Q: What is the target?

A: Csm2, an archaeal protein of the CRISPR system Cms complex. Computation, not experiment, supplies every structure and every verdict on binding here.

Q: Here is the target sequence: MKKVYDDRYRRDRENPRELIEKLLSDLNRPPWKEISKTDGYADKFSGTLRLNTTQLRKFFDTVKNINDKLSSGKSWEEVEGEVWRLIPALKYAKARGLCDDHFVNFVEKGLGKVSRSSNKEEAFKNFAKIFEAVVAYSKYRGK

And here is the starting 85-residue minibinder: NDADEDDDKWDHKILLGQYNMQLYKEVRAAGDSDAARAEAERLRRAAIANFRENLDAYRRARRRRGLPPEPEDIASAEQAIRELQ

The predicted pose of the binder on its target:
């Protein structure tokens, strides 16, 4: 008989707000090892999210598309409008009960740090990579 | 907790400011009719108000924690207000 206790079922005792702070601690130099590893910040944070696969995919696809444009050479100014338009979409989804509060807090705090950054393009690229790690672990958990 | 709530509010307000400022820029770029100028002025004022509210909420959150404001946390909103004025 497999043990009743399983680390994946421990339900992270860490505060989701604390995990968000760790994930977004430095968008100029993210602690990539701690973010990406098994039982790291992205893995643990993904465990606090309720599955909203449609909304998660919609927001991630938008963020990834913007990041791909930047990687292909578009300037921040060319994509900036798409970035800030995520905010009303996010608030609308929250008002309709389509997103959980932890996901909303993650996106808002991430984009808030991008907004305050002296290098918004690099901050957004790093935010997009952090978001990708969260989505990857969320999908792994949902299988 | 009130401190966490203030943190959420100031992130929200700077982001709303960024959104309204982006719309302002787009309306200005699209034309210069009387209607466009009126809409641009509304968006400009809304964005300034959003950035000011962001700074107010941030300063309240810092005071509650017994911490001074950090220049890097206010610089972007202050610069946006200067550019919009």
């Amino acid at each position: 008989m497999k043990k009743v206790y399983d680390d994946r079922y421990r339900r992270d005792r860490e505060n989701p707000r604390e995990l968000i702070e760790k994930l977004l601690s430095d968008l100029n130099r993210p602690p990539w090892k701690e973010i990406s590893k098994t039982d790291g910040y992205a893995d643990k944070f993904s465990g606090t999210l309720r599955l909203n696969t449609t909304q998660l995919r919609k927001f991630f696809d938008t963020v990834k598309n913007i990041n791909d444009k930047l990687s292909s050479g578009k300037s921040w100014e060319e994509v900036e409008g798409e970035v800030w338009r995520l905010i009303p979409a996010l608030k609308y989804a929250k008002a309709r009960g389509l997103c959980d509060d932890h996901f909303v807090n993650f996106v808002e705090k991430g984009l808030g740090k991008v907004s305050r950054s002296s290098n918004k393009e690099e901050a957004f690229k790093n935010f997009a990579k952090i978001f990708e790690a969260v989505v990857a672990y969320s999908k792994y958990r949902g299988k | 907790n009130d401190a966490d709530e203030d943190d959420d509010k100031w992130d929200h307000k700077i982001l709303l400011g960024q959104y309204n400022m982006q719309l302002y820029k787009e309306v200005r770029a699209a034309g210069d009719s009387d209607a466009a100028r009126a809409e641009a002025e509304r968006l400009r004022r809304a964005a300034i108000a959003n950035f000011r509210e962001n700074l107010d909420a941030y300063r309240r959150a810092r005071r509650r924690r017994g911490l001074p404001p950090e220049p890097e946390d206010i610089a972007s909103a202050e610069q946006a207000i200067r550019e919009l004025q």

Where does it sit?

A: On a helical site, where the target's W84, I87, P88, L111 and G112 form a nonpolar patch bordered by E108, S115 and the basic R17, R85, K91, K109 and R116. Binder helix 1 makes most of the contacts, with help from helix 3. Each mutant is compared with the parent, the best design so far, and mutated positions are always the binder's.

Q: I14 in helix 1 packs against target S115, while S76 in helix 3 hydrogen-bonds to that serine's backbone and touches target R116. Is I14->E + S76->A expected to keep, gain or lose binding?

A: Likely to gain, and it becomes the parent. E14 hydrogen-bonds to S115 and forms a salt bridge with R116, A76 only grazes both, and binder H12 gains a hydrogen bond to target E108. An acid plausibly suits this polar, basic edge, though neither mutation is tested alone.

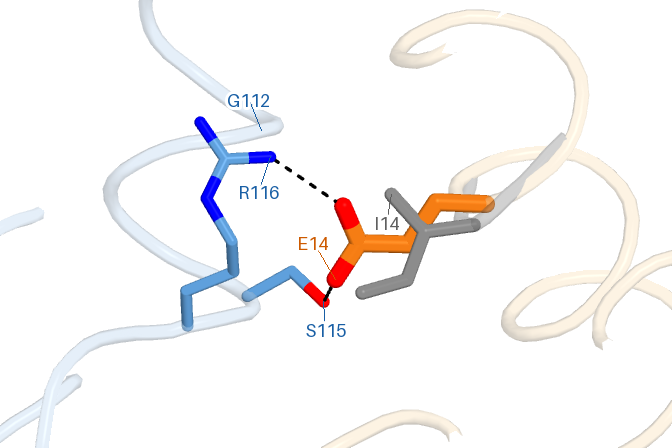
I14->E beside target G112, S115 and R116, with the old side chain gray, the new one orange and target residues blue. Dashes in these pictures mark polar contacts in a single prediction; a bond that most other predictions lack is treated as absent in the text.

Q: Q18 in helix 1 lies against target W84 and hydrogen-bonds to S115. Should I expect Q18->W to boost binding?

A: No, expect no real change, so the parent stays. W18 rests against both residues without the hydrogen bond, perhaps trading it evenly for extra surface.

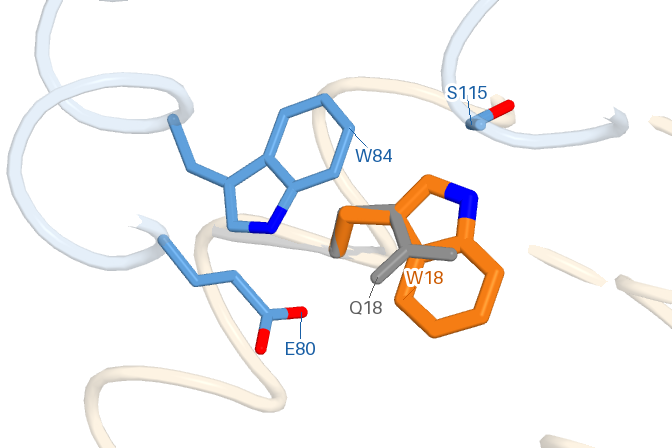
Q18->W with target E80, W84 and S115.

Q: In helix 1, D7 has a backbone hydrogen bond to target K109, E14 holds S115 and R116, and L23 brushes R85. Is D7->P + E14->P + L23->M a downgrade?

A: Yes, a large predicted downgrade. The binder shifts, none of the new residues keeps a steady contact, and salt bridges from binder D4 to target R17 and binder D11 to target R116 disappear. Proline lacks a backbone NH, so helix distortion is a likely cause.

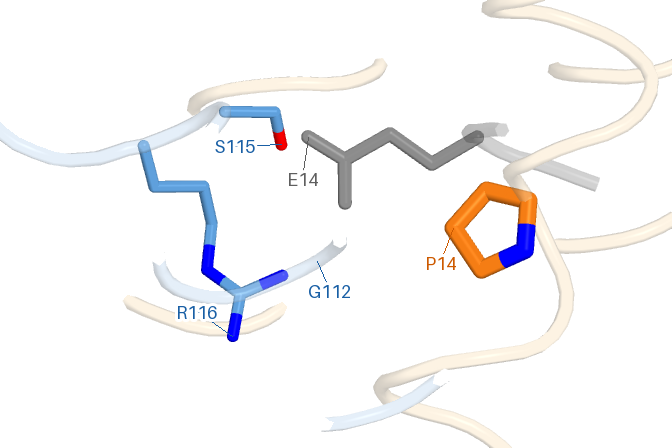
E14->P with target G112, S115 and R116.

Q: W10 in helix 1 packs against target R116. Does W10->F keep, gain or lose binding?

A: It is likely to gain, and F10 is carried forward. It still lies against R116, and binder D8 adds a salt bridge to target K109. The smaller ring may let the helix settle better.

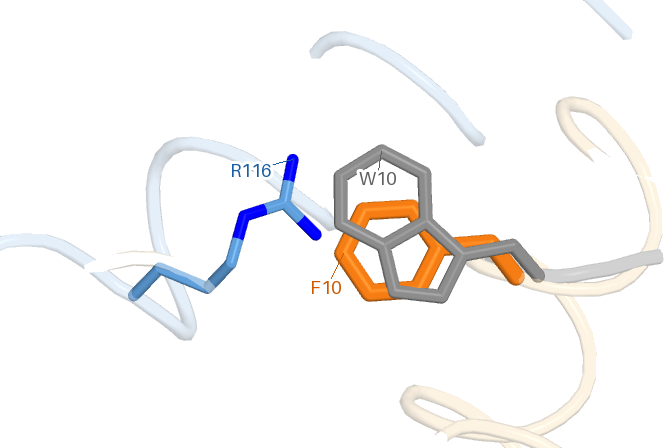
W10->F with target R116.

Q: L15 in helix 1 nestles among target W84, I87, E108, L111 and G112. Should I expect a boost from L15->R?

A: No, expect a steep decline, with no reliable bound arrangement predicted. This largely nonpolar pocket probably cannot accommodate a long, charged side chain, even with E108 nearby.

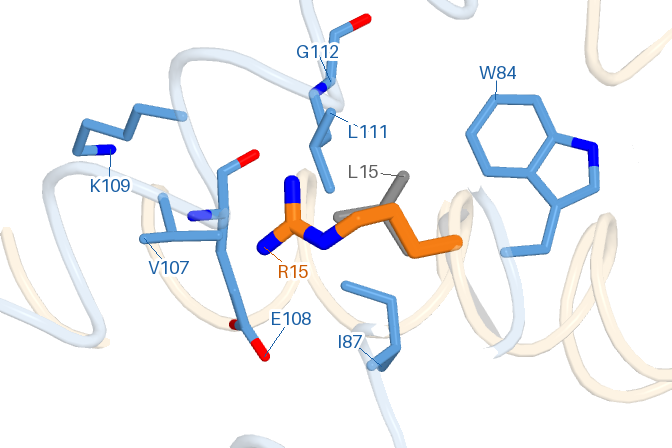
L15->R laid onto the parent's pose, with target W84, I87, E108, L111 and G112.

Q: Q18 still touches target W84 and hydrogen-bonds to S115. Should Q18->R count as a downgrade?

A: No, it is predicted to be a lateral move, and the parent stays. R18 keeps both contacts, apparently because it also has a nonpolar stem and a hydrogen-bonding tip.

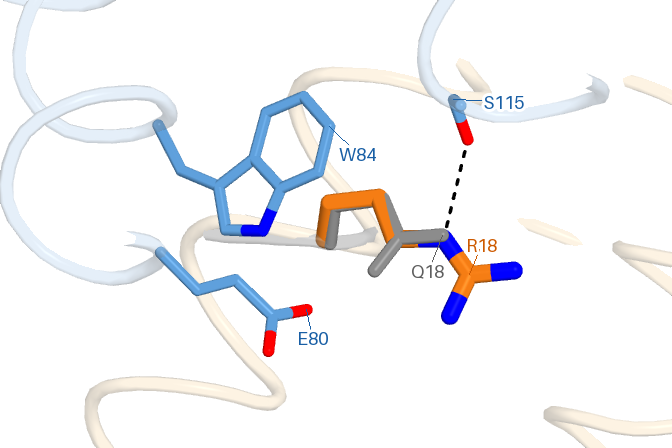
Q18->R with target E80, W84 and S115.

Q: D7 now only skims target K109, L15 fills the pocket, and Q18 spans target W84 and S115. What is expected of D7->N + L15->N + Q18->E?

A: It is likely to lose a great deal of binding. The binder moves, all three positions lack steady contacts, and binder D8 and D11 lose bridges to target K109 and R116 respectively. Given the arginine result, polarity at position 15 is the main suspect, though the other mutations may contribute.

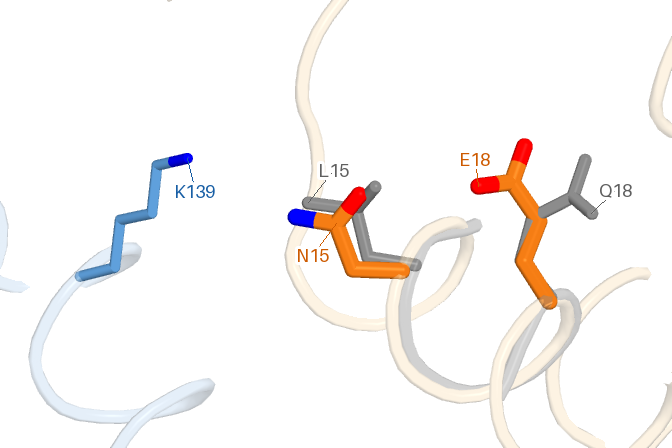
L15->N + Q18->E near target K139, with the old binder laid onto the new pose.

Q: F10 lies against target R116, and neighboring D11 forms salt bridges with both K109 and R116. Would F10->Y + D11->S boost binding?

A: No, expect a sharp decline. Y10 keeps the packing and adds a hydrogen bond to R116, but S11 merely rests against target E108. Losing the acid between two positive charges probably costs most, although the pair is not separated.

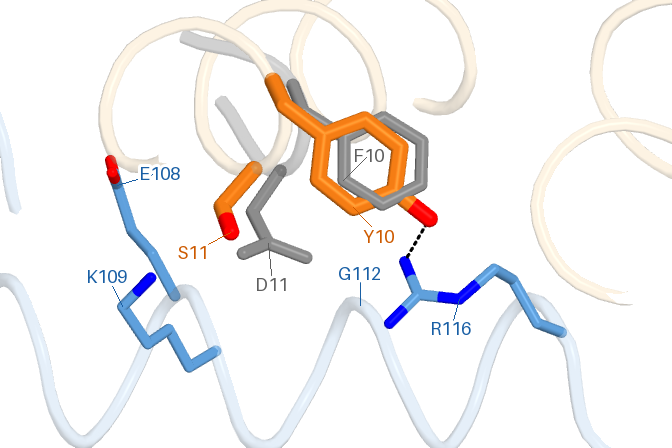
F10->Y + D11->S with target E108, K109, G112 and R116.

Q: D7 has only that faint contact with target K109. Is D7->L a downgrade?

A: No, the prediction is essentially level, and the parent stays. L7 finds no steady partner, suggesting that this side chain contributes little.

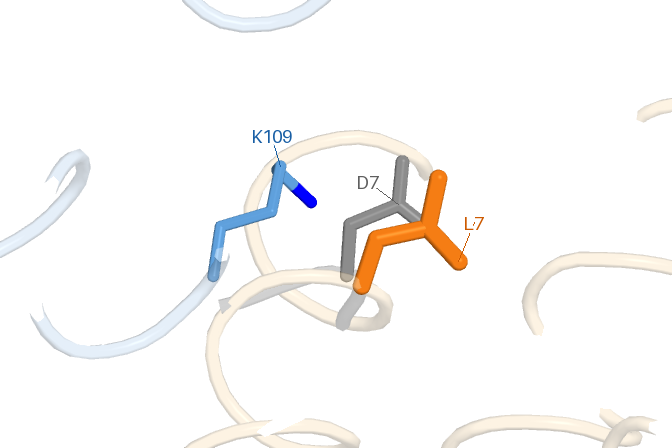
D7->L with target K109.

Q: In helix 3, D73 hardly reaches target R116 and A76 grazes S115. Does D73->E + A76->S keep, gain or lose binding?

A: Likely to keep it, leaving the parent unchanged. The longer E73 forms a salt bridge with R116, and S76 regains the hydrogen bond to the S115 backbone. These added contacts do not explain the flat result.

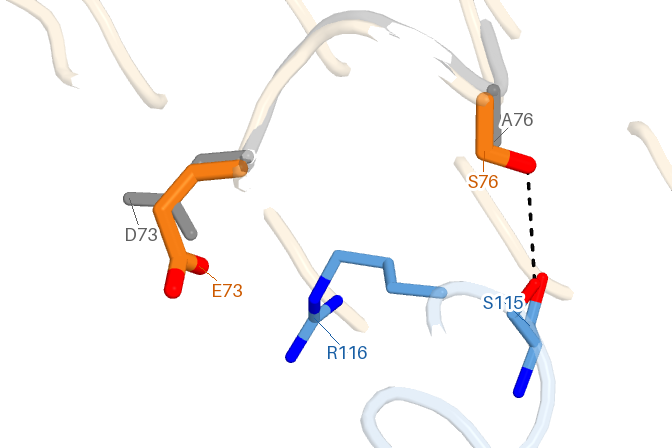
D73->E + A76->S with target S115 and R116.

Q: Q18 contacts target W84 and S115, N54 in helix 2 has no steady partner, and D73 brushes target R116. Should I expect a boost from Q18->R + N54->S + D73->E?

A: Yes, a boost is likely, and this becomes the parent. R18 keeps both contacts despite nearing the positive target K120, while S54 stays off the interface. E73 bridges to R116, which binder A76 now packs against too. Tighter contact around that arginine may help, but R18 and E73 each appeared in a level mutant, so no single mutation earns the credit.

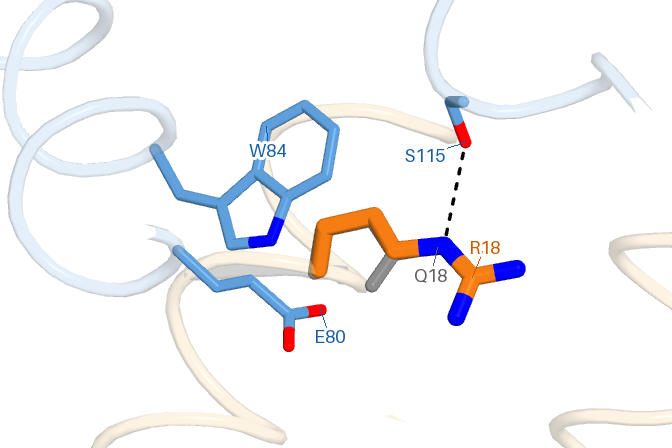
Q18->R with target E80, W84 and S115.

Q: F10 packs against target R116, Q22 in helix 1 touches target G81, and E73 pairs with R116. Is F10->H + Q22->N + E73->R a downgrade?

A: Yes, a severe one in the predictions. H10 loses steady contact, N22 lies against target W84 instead, and R73 puts a positive charge beside R116. Binder E14 also lets go of target S115. Repulsion and lost ring packing could both be responsible.

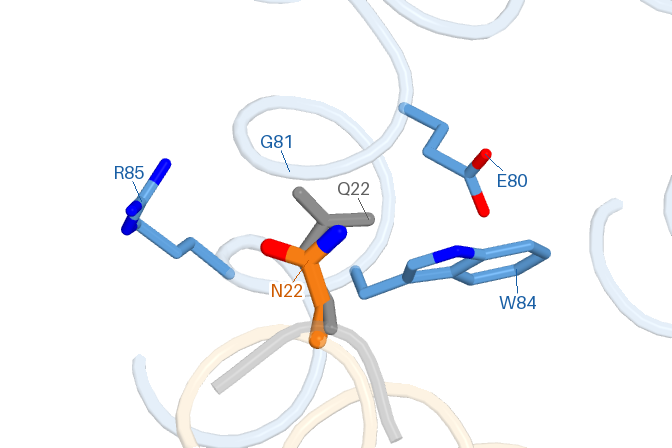
Q22->N with target E80, G81, W84 and R85.

Q: A76 sits against target R116. Does A76->R keep, gain or lose binding?

A: Likely to lose. R76 still touches R116, but binder E14 no longer packs against target S115. Since alanine and serine both appear tolerated here, bulk or positive charge is the probable cause.

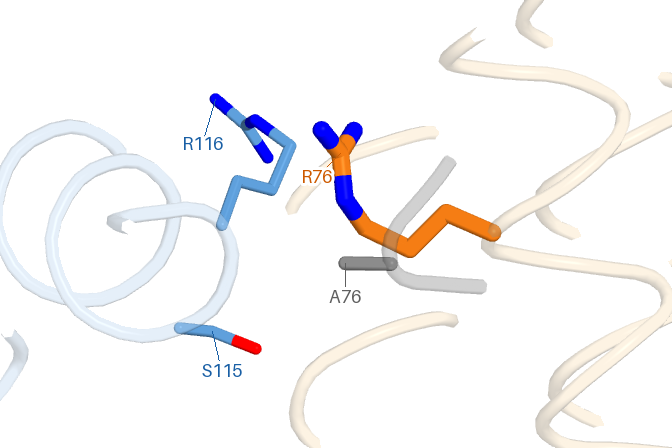
A76->R with target S115 and R116.

Q: F10 rests on target R116, L16 in helix 1 skims I87, and R18 contacts W84 and S115. Would F10->H + L16->F + R18->L boost binding?

A: No, expect a decline. F16 gains packing against target I87, P88 and K91, but H10 scarcely reaches R116 and L18 keeps only W84. Binder E14 loses target S115, and binder L15 loses target G112. Loosening along that side seems to outweigh the new packing.

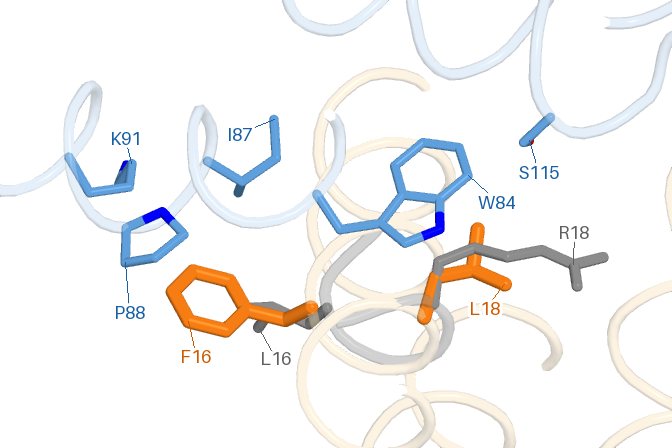
L16->F + R18->L with target W84, I87, P88, K91 and S115.

Q: In helix 1, D11 bridges target K109 and R116, H12 touches K91 and hydrogen-bonds to E108, and E14 holds S115 and R116. Is D11->A + H12->A + E14->D a downgrade?

A: Yes, a predicted downgrade. Both alanines make only faint contact, and D14 keeps the R116 bridge but misses S115. Binder F10 also slips off R116, and binder R18 loses its hydrogen bond to S115. The shorter side chains probably cannot sustain this polar network.

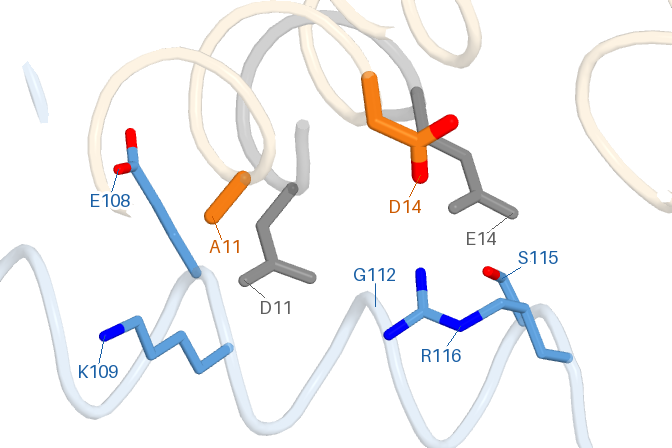
D11->A + E14->D with target E108, K109, G112, S115 and R116.

Q: H12 contacts target K91 and E108, and R18 contacts target W84 and S115. Does H12->L + R18->K keep, gain or lose binding?

A: Likely to lose heavily, and no dependable pose emerges. Leucine cannot hydrogen-bond to E108, and lysine may replace arginine poorly, but their shares are unknown.

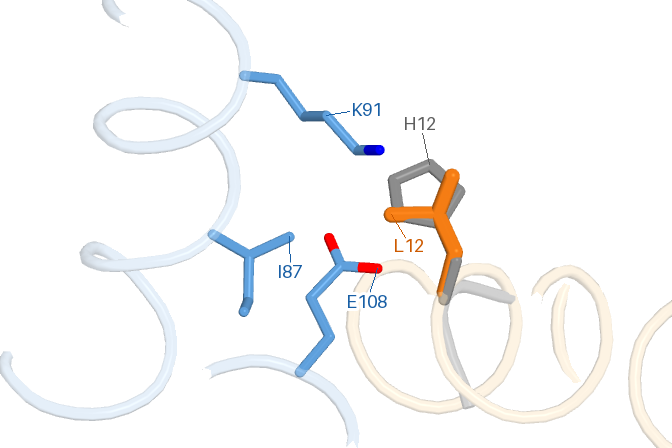
H12->L laid onto the parent's pose, with target I87, K91 and E108.

Q: Which design is best overall?

A: The one carrying W10->F + I14->E + Q18->R + N54->S + D73->E + S76->A. It is predicted to bind far better than the start, with a confidently modelled interface. Its sequence is: NDADEDDDKFDHKELLGRYNMQLYKEVRAAGDSDAARAEAERLRRAAIANFRESLDAYRRARRRRGLPPEPEEIAAAEQAIRELQ

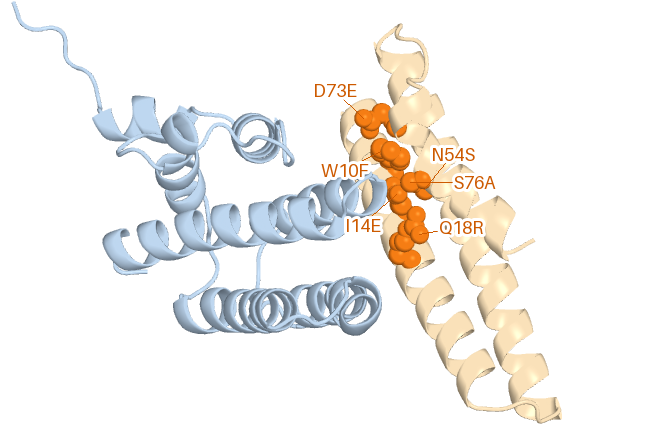
The final complex, with the target pale blue, the binder pale orange and side chains that differ from the start as orange spheres.

Q: What does this target want from a binder?

A: The predictions favor a nonpolar center ringed by acids. Binder L15 fills the pocket beside target W84, and binder Y19, never varied, covers target W84, R85 and P88. Binder D11, E14 and E73 pair with target R116, where phenylalanine at binder position 10 does better than tryptophan. Binder D4, D8 and E26 meet target R17, K109 and R85 respectively, and binder H12 hydrogen-bonds to target E108.

Binder position 18 accepts glutamine, arginine or tryptophan against target W84 and S115, position 76 suits a small residue, and position 7 tolerates leucine. The predictions disfavor polar or charged residues at 15 and arginine at 76. On the weaker evidence of combined mutations, they also disfavor prolines in helix 1, histidine at 10, a positive charge at 73, and giving up the acid at 11 or the histidine at 12.